The target is the ubiquitin-associated protein 1-like UBA2 domain-containing protein from Tetrapoda, possibly a single domain of it.

Target sequence: MKKKGEDTEQMLDYLSAHGQLFKKGFDPLLVEEALEMHQCLEEKMKFLQLMSKFKEAGFELKDIKEVLLLHNNDQDNAFEDVMARAGAS

Starting nanobody, numbered sequentially along its chain: QVQLQESGGGLVQAGGSLRLSCAASGRTSSLYGIGWFRQAPGKEREFVAAVNWKRGSTYYADSVKGRFTISRDNAKNTVFLQMNSLKPEDTAVYYCAGVSEIARYNIPELYDYWGKGTQVTVSS

Computed backbone of the complex, before any changes:
Amino acid sequence: MKKKGEDTEQMLDYLSAHGQLFKKGFDPLLVEEALEMHQCLEEKMKFLQLMSKFKEAGFELKDIKEVLLLHNNDQDNAFEDVMARAGAS
Amino acid sequence: QVQLQESGGGLVQAGGSLRLSCAASGRTSSLYGIGWFRQAPGKEREFVAAVNWKRGSTYYADSVKGRFTISRDNAKNTVFLQMNSLKPEDTAVYYCAGVSEIARYNIPELYDYWGKGTQVTVSS
């Protein structure tokens, strides 16, 4: 059973991560999506870095988000998946 | 640094076959993908096929699916393009290209390394 202090700690962790990701200059909309993933700060940063990398690789943000979430930020698995979706379009 | 060299081009009658080779040298462990593109006179460069360097997954343009097969020789850093059931519209200079990062393989501007090309001519 969660204690009330844990809810407050989660809010403080959220605000800290928001501040850190904001300072790095990521797109604010994408930062909000990364924060909602309920993963540690390192995984949220990895998600944002991979989003940028896949965007530069020529993929659509909608598809990138889906494959990164489905494949737990595994670049190679996500890449094969998004390539399969691009071929179907 | 990666260098790419194509071979195997030539003249063939419609319905025939050719096998192109792309020999990669240098820091080939840094490659993420190898693709084939082609360019006919007066036309833009067109994606043909690609292979993921690590995983071996293959990708084809719709115009060549079922006729062309891309493969990699695991031991020799060589990629092959087997071209069957050739048509006159397959006539072009064929280029091997390499990329060191993830890339949507049909976008030629994303490729870092390019071979000099090999001519394929399919007579009717």

All structures and outcomes below are computed predictions, and none has been verified by experiment.

## Trial 1: Asn52Lys

Asn52, in the nanobody's CDR2, only grazes target Phe79 and Glu80. Replacing it with lysine lowers predicted affinity. The variant has no reliable docked position, so the cause is unclear, though the longer side chain may not fit.

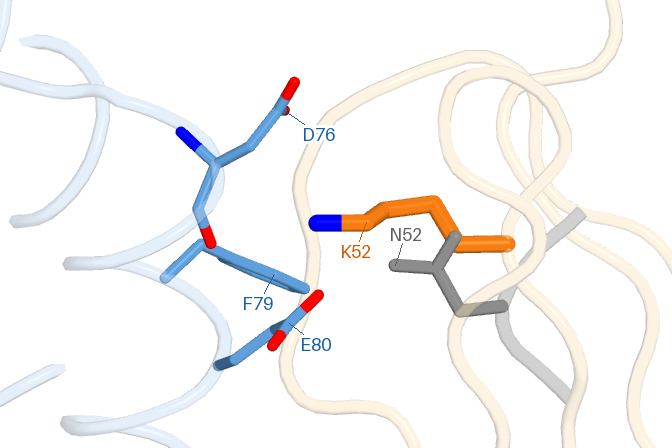
Asn52Lys near target Asp76, Phe79 and Glu80, with the old side chain in gray, the new in orange and target residues in blue. Dashes in these pictures mark polar contacts in a single prediction; the description keeps to bonds found in a majority of the models.

## Trial 2: Tyr59His

Histidine replaces CDR2 Tyr59, which rests against target Met83. The design ranks lower. No dependable complex emerges, but a smaller, more polar ring plausibly covers methionine less well.

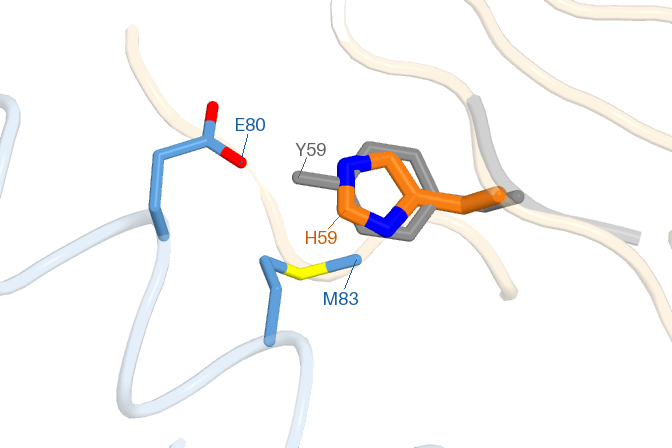
Tyr59His beside target Glu80 and Met83.

## Trial 3: Tyr59Trp and Tyr105Phe

Tyr59 becomes tryptophan, while CDR3 Tyr105, which lies against target Phe79 and Met83, becomes phenylalanine. The pair is predicted to stabilize the complex and is carried forward. Trp59 reaches target Glu80 and Ala88 as well as Met83, and Phe105 keeps both of the tyrosine's partners. A broader ring and the removal of a hydroxyl could each suit this hydrophobic patch, but their contributions cannot be separated.

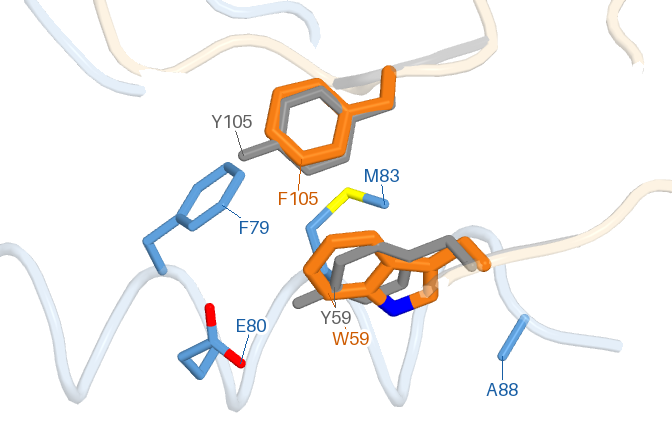
Tyr59Trp and Tyr105Phe with target Phe79, Glu80, Met83 and Ala88.

## Trial 4: Tyr32Trp

In CDR1, Tyr32 hydrogen-bonds to target Asp76 and touches Phe79. With tryptophan here, predicted affinity is lower. The Phe79 contact survives, but the hydrogen bond goes, as does a salt bridge from nanobody Glu101 to target Lys53. The bulkier ring may disturb its neighbours without gaining a partner.

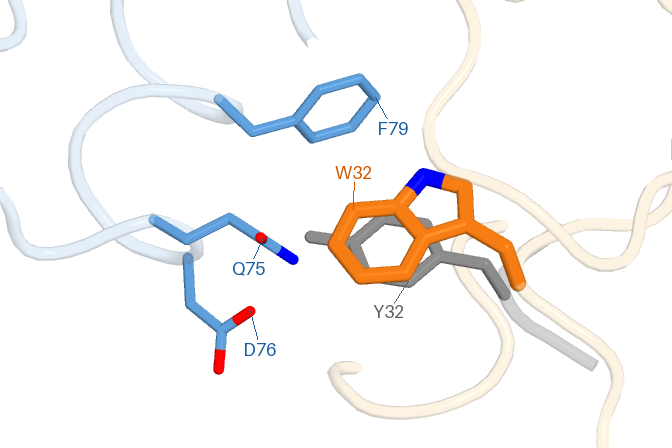
Tyr32Trp near target Gln75, Asp76 and Phe79.

## Trial 5: Arg104Trp

CDR3 Arg104 shares a main-chain hydrogen bond with target Ala57, leans on Phe59 and bonds to the backbone of Ala86. Tryptophan in its place is predicted to destabilize the complex severely. The variant cannot be placed with confidence; a rigid double ring may be hard to accommodate beside the target's loop.

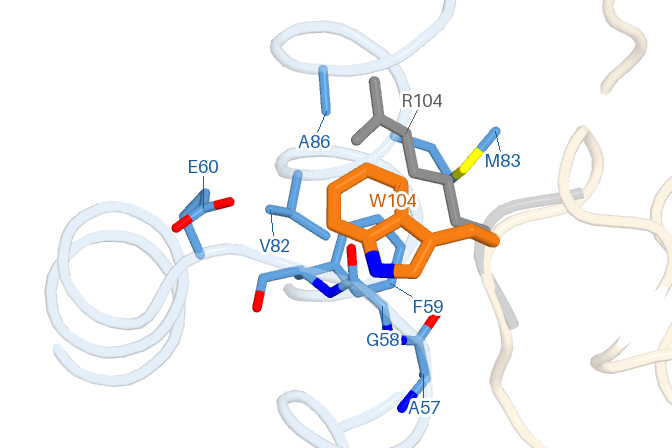
Arg104Trp, laid onto the earlier design's pose, near target Ala57, Phe59, Met83 and Ala86.

## Trial 6: Arg104Leu

The same arginine, spanning target Ala57, Phe59 and Ala86, now becomes leucine. This design ranks far lower. Its placement is also uncertain, but leucine's side chain cannot form hydrogen bonds, which may matter among exposed backbone groups.

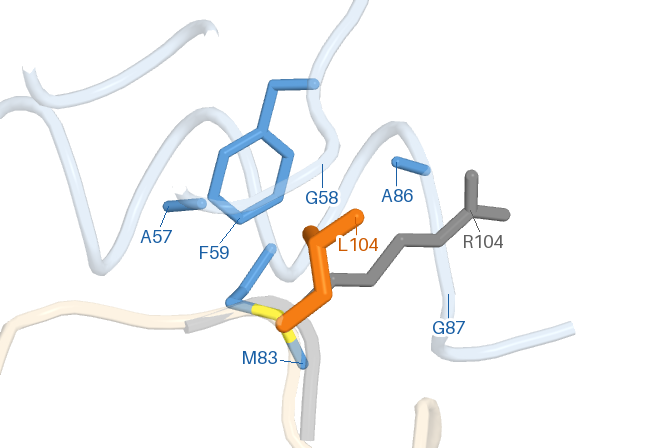
Arg104Leu, laid onto the earlier design's pose, near target Ala57, Phe59 and Ala86.

## Trial 7: Arg104Asn

Asparagine next replaces Arg104 and its contacts with target Ala57, Phe59 and Ala86. Predicted affinity is higher, making this the best design so far. Asn104 keeps the Ala57 bond and Phe59 contact but not the Ala86 bond. The nanobody also loses its Glu101 salt bridge to target Lys53 and its Ile102 contact with Ala57. The contacts therefore do not explain the gain, although a compact amide may settle more easily against the loop.

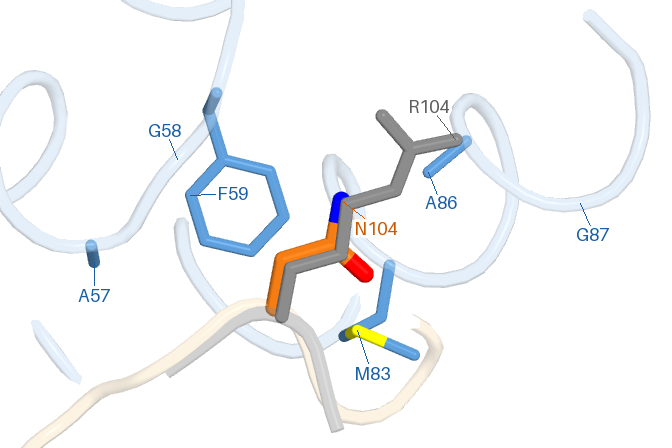
Arg104Asn near target Ala57, Gly58, Phe59 and Ala86.

## Trial 8: Tyr32Leu and Asn104Ser

Leucine replaces Tyr32, which touches target Phe79, and serine replaces Asn104, which meets target Ala57 and Phe59. Together they are predicted to diminish binding sharply. No credible docking results, and either smaller side chain, or both, could be responsible.

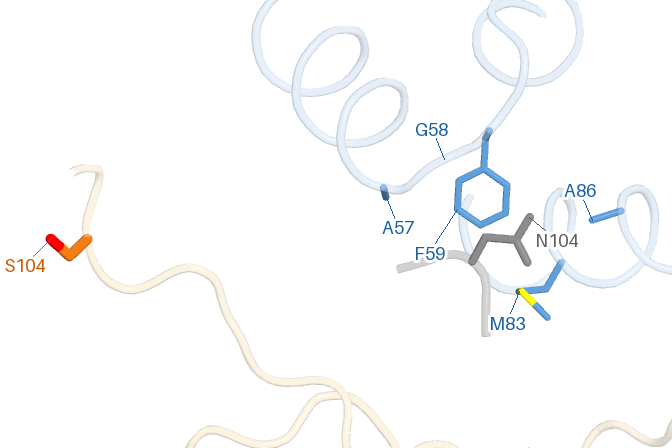
Asn104Ser, laid onto the earlier design's pose, near target Ala57, Gly58 and Phe59.

## Trial 9: Leu110Lys

CDR3 Leu110, which sits against target Ala57, becomes lysine. The replacement is predicted to boost binding and is kept. Lys110 preserves that contact and adds a hydrogen bond to the backbone of target Glu56. Lysine probably suits this helix end because its hydrocarbon stem can cover the alanine while its amine reaches a carbonyl.

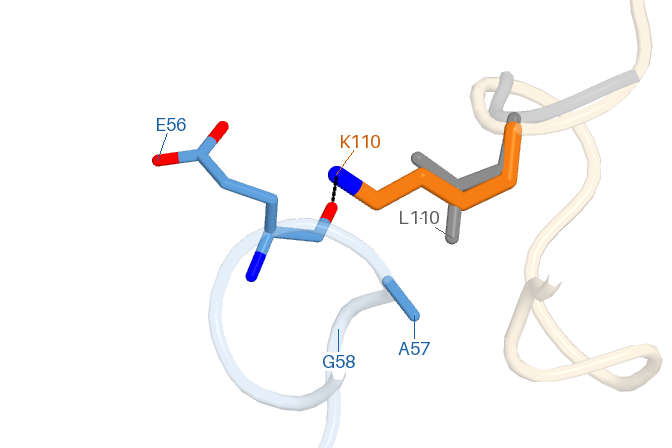
Leu110Lys beside target Glu56, Ala57 and Gly58.

## Trial 10: Asn106Tyr

Tyrosine replaces CDR3 Asn106, which makes only glancing contact with target Met83, Ala86 and Gly87. The design ranks higher and becomes the best design so far. Tyr106 packs against all three, probably because the small alanine and glycine leave room for a flat ring. Meanwhile, nanobody Arg55 trades salt bridges with target Asp76 and Glu80 for a hydrogen bond to the Asp76 backbone.

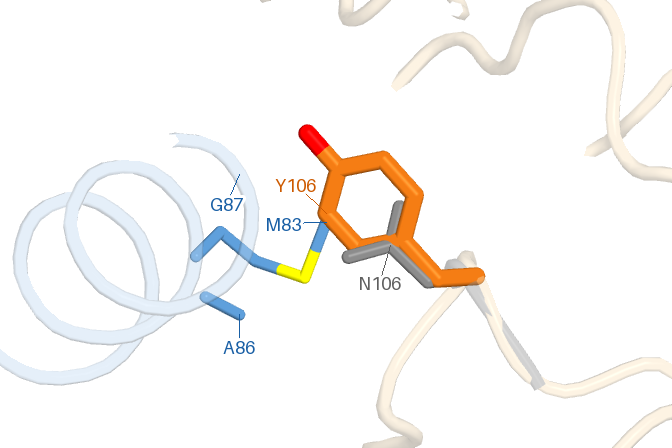
Asn106Tyr with target Met83, Ala86 and Gly87.

## Trial 11: Phe105Ile

Nanobody Phe105, in contact with target Phe79 and Met83, becomes isoleucine. Predicted affinity is much lower. Ile105 retains only Met83, and there is no rescue from nanobody Trp59 reaching Phe79 or Glu101 regaining target Lys53. An aromatic ring seems necessary to span both hydrophobic residues.

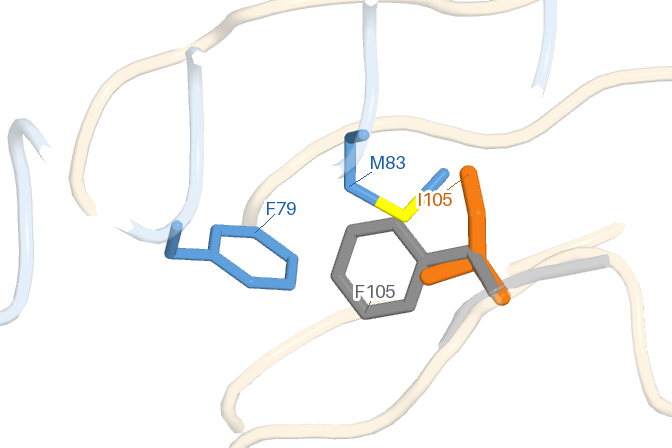
Phe105Ile beside target Phe79 and Met83.

## Trial 12: Arg55Tyr and Tyr106Trp

CDR2 Arg55 packs against target Asp76 and Glu80 and hydrogen-bonds to Asn77 and the Asp76 backbone. It becomes tyrosine, while Tyr106, over target Met83, Ala86 and Gly87, becomes tryptophan. The combination is predicted to destabilize the complex. Trp106 keeps its packing and adds a bond to the Met83 backbone, whereas Tyr55 touches and bonds to Asp76 alone. Nanobody Asn52 also loses a hydrogen bond to target Glu80. These losses point toward position 55 without isolating it.

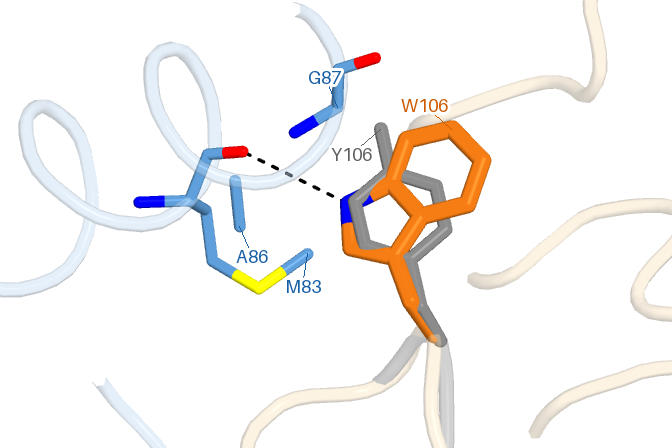
Tyr106Trp with target Met83, Ala86 and Gly87.

## Trial 13: Lys110Asn

Asparagine replaces Lys110, which covers target Ala57 and bonds to the Glu56 backbone. The variant ranks far lower. Asn110 bonds to the Ala57 backbone but loses both earlier contacts, suggesting that it is too short and polar to cover the alanine as leucine and lysine do.

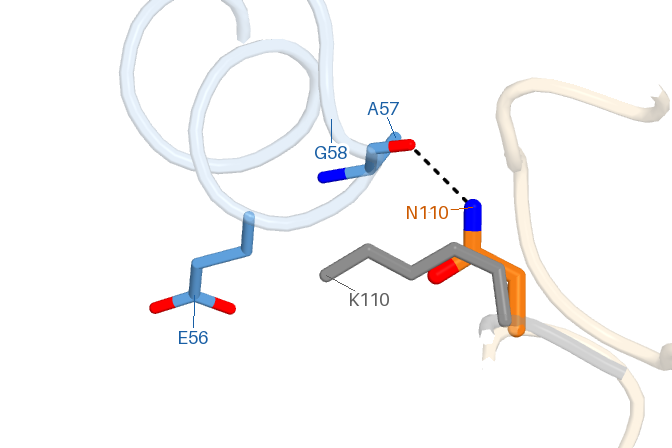
Lys110Asn beside target Glu56, Ala57 and Gly58.

## Trial 14: Arg55Tyr and Phe105Tyr

Tyrosines replace both Arg55, which engages target Asp76, Asn77 and Glu80, and Phe105, which lies on target Phe79 and Met83. Predicted affinity is lower. Tyr105 keeps both partners, Tyr55 scarcely reaches Asp76, and nanobody Asn52 again loses its Glu80 bond. That repeated loss suggests a ring at 55 unsettles CDR2, though the hydroxyl at 105 may also carry a cost.

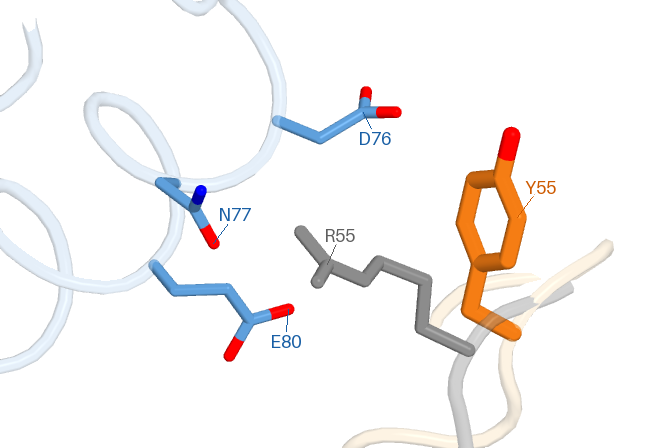
Arg55Tyr near target Asp76, Asn77 and Glu80.

## Trial 15: Asn104Asp

In the best design so far, Asn104 bonds to the backbones of target Ala57 and Gly58 and packs against Gly58 and Phe59. Aspartate here is predicted to diminish binding. Both Gly58 contacts disappear, although nanobody Glu101 and Ile102 recover target Lys53 and Ala57, respectively. Aspartate resembles asparagine in shape, but its carboxylate cannot donate a hydrogen bond to a backbone carbonyl, which may explain the difference.

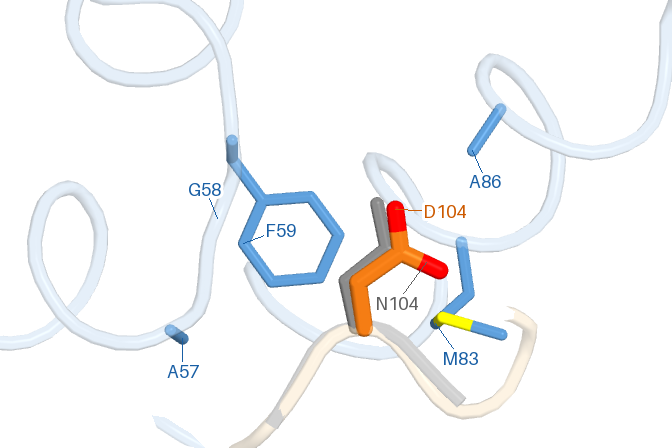
Asn104Asp near target Ala57, Gly58 and Phe59.

## Trial 16: Asn104Lys

Lysine replaces Asn104 against target Ala57, Gly58 and Phe59. Predicted affinity falls steeply. Lys104 keeps the packing and the Ala57 bond but lacks the Gly58 bond. Nanobody Glu101, Ile102 and Tyr106 gain contacts with target Lys53, Ala57 and Ala88, respectively, so the size of the drop is largely unexplained. Lysine may pay for placing a charge here without the extra backbone bond that arginine makes.

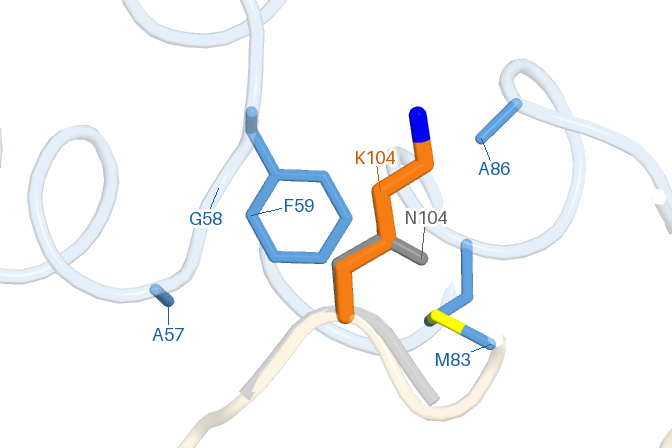
Asn104Lys near target Ala57, Gly58 and Phe59.

## Trial 17: Arg55Gln

Glutamine replaces Arg55 and its contacts with target Asp76, Asn77 and Glu80. Predicted affinity is essentially unchanged, and the arginine stays. Gln55 merely brushes Asp76 and Glu80, while nanobody Trp59 gains contact with target Phe79. Arginine's bonds thus appear dispensable, and any penalty from tyrosine here more likely reflects its ring.

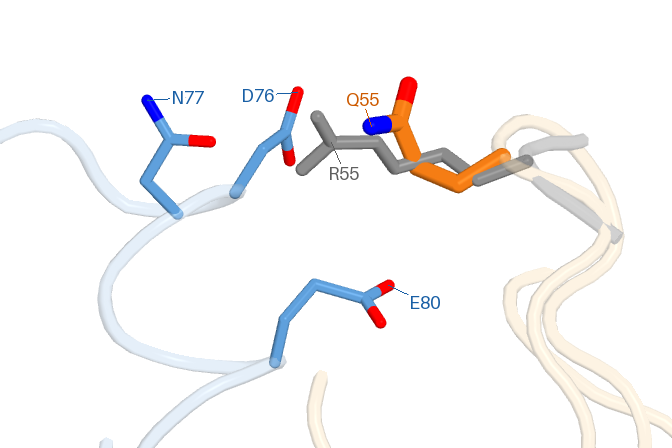
Arg55Gln near target Asp76, Asn77 and Glu80.

## Trial 18: Asn104Ser and Tyr106Phe

Serine replaces Asn104 at target Ala57, Gly58 and Phe59, and phenylalanine replaces Tyr106 over target Met83, Ala86 and Gly87. The design ranks lower. Phe106 keeps all three partners, but Ser104 loses Gly58. Nanobody Lys54 gains a salt bridge to target Asp76 as Arg55 loses its bond to that residue's backbone. The shorter serine is a plausible cause, but the missing hydroxyl at 106 cannot be excluded.

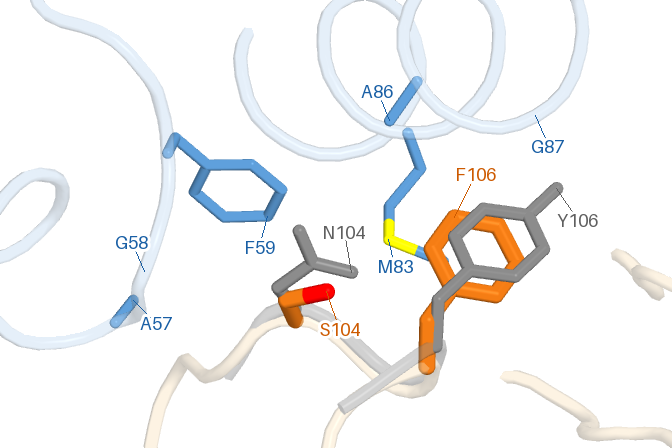
Asn104Ser and Tyr106Phe with target Ala57, Gly58, Phe59, Met83, Ala86 and Gly87.

## What the target wants from a binder

The best design overall comes from trial 10 and carries Tyr59Trp, Arg104Asn, Tyr105Phe, Asn106Tyr and Leu110Lys. It ranks far higher than the starting nanobody, and its interface is predicted with confidence.

Final sequence: QVQLQESGGGLVQAGGSLRLSCAASGRTSSLYGIGWFRQAPGKEREFVAAVNWKRGSTWYADSVKGRFTISRDNAKNTVFLQMNSLKPEDTAVYYCAGVSEIANFYIPEKYDYWGKGTQVTVSS

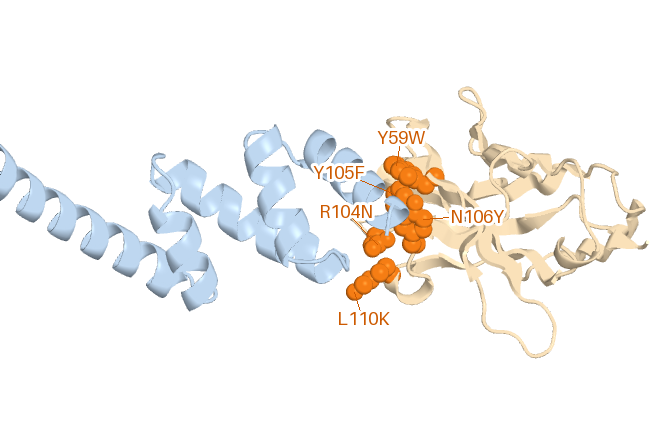
The final complex, with the target in pale blue, the nanobody in pale orange and side chains that differ from the start as orange spheres.

The predictions favor aromatic cover for the target's Phe79, Met83, Ala86 and Gly87, supplied by nanobody Tyr32, Trp59, Phe105 and Tyr106. Nanobody Ile102, never varied, extends the packing to target Lys53, Phe54 and Gln75. Along target Glu56 to Phe59, they favor backbone hydrogen bonds, from a compact neutral amide at nanobody position 104 and a long lysine at 110. Nanobody Asn52 and Ser57 bond to target Glu80, while position 55 accepts arginine or glutamine. Salt bridges appear secondary, since several are lost as predicted affinity rises.

The predictions disfavor tryptophan at nanobody position 32, lysine at 52, histidine at 59, isoleucine at 105 and asparagine at 110, and probably tyrosine at 55. Position 104 appears especially selective, with tryptophan, leucine and lysine predicted to cost heavily and even aspartate falling short of asparagine.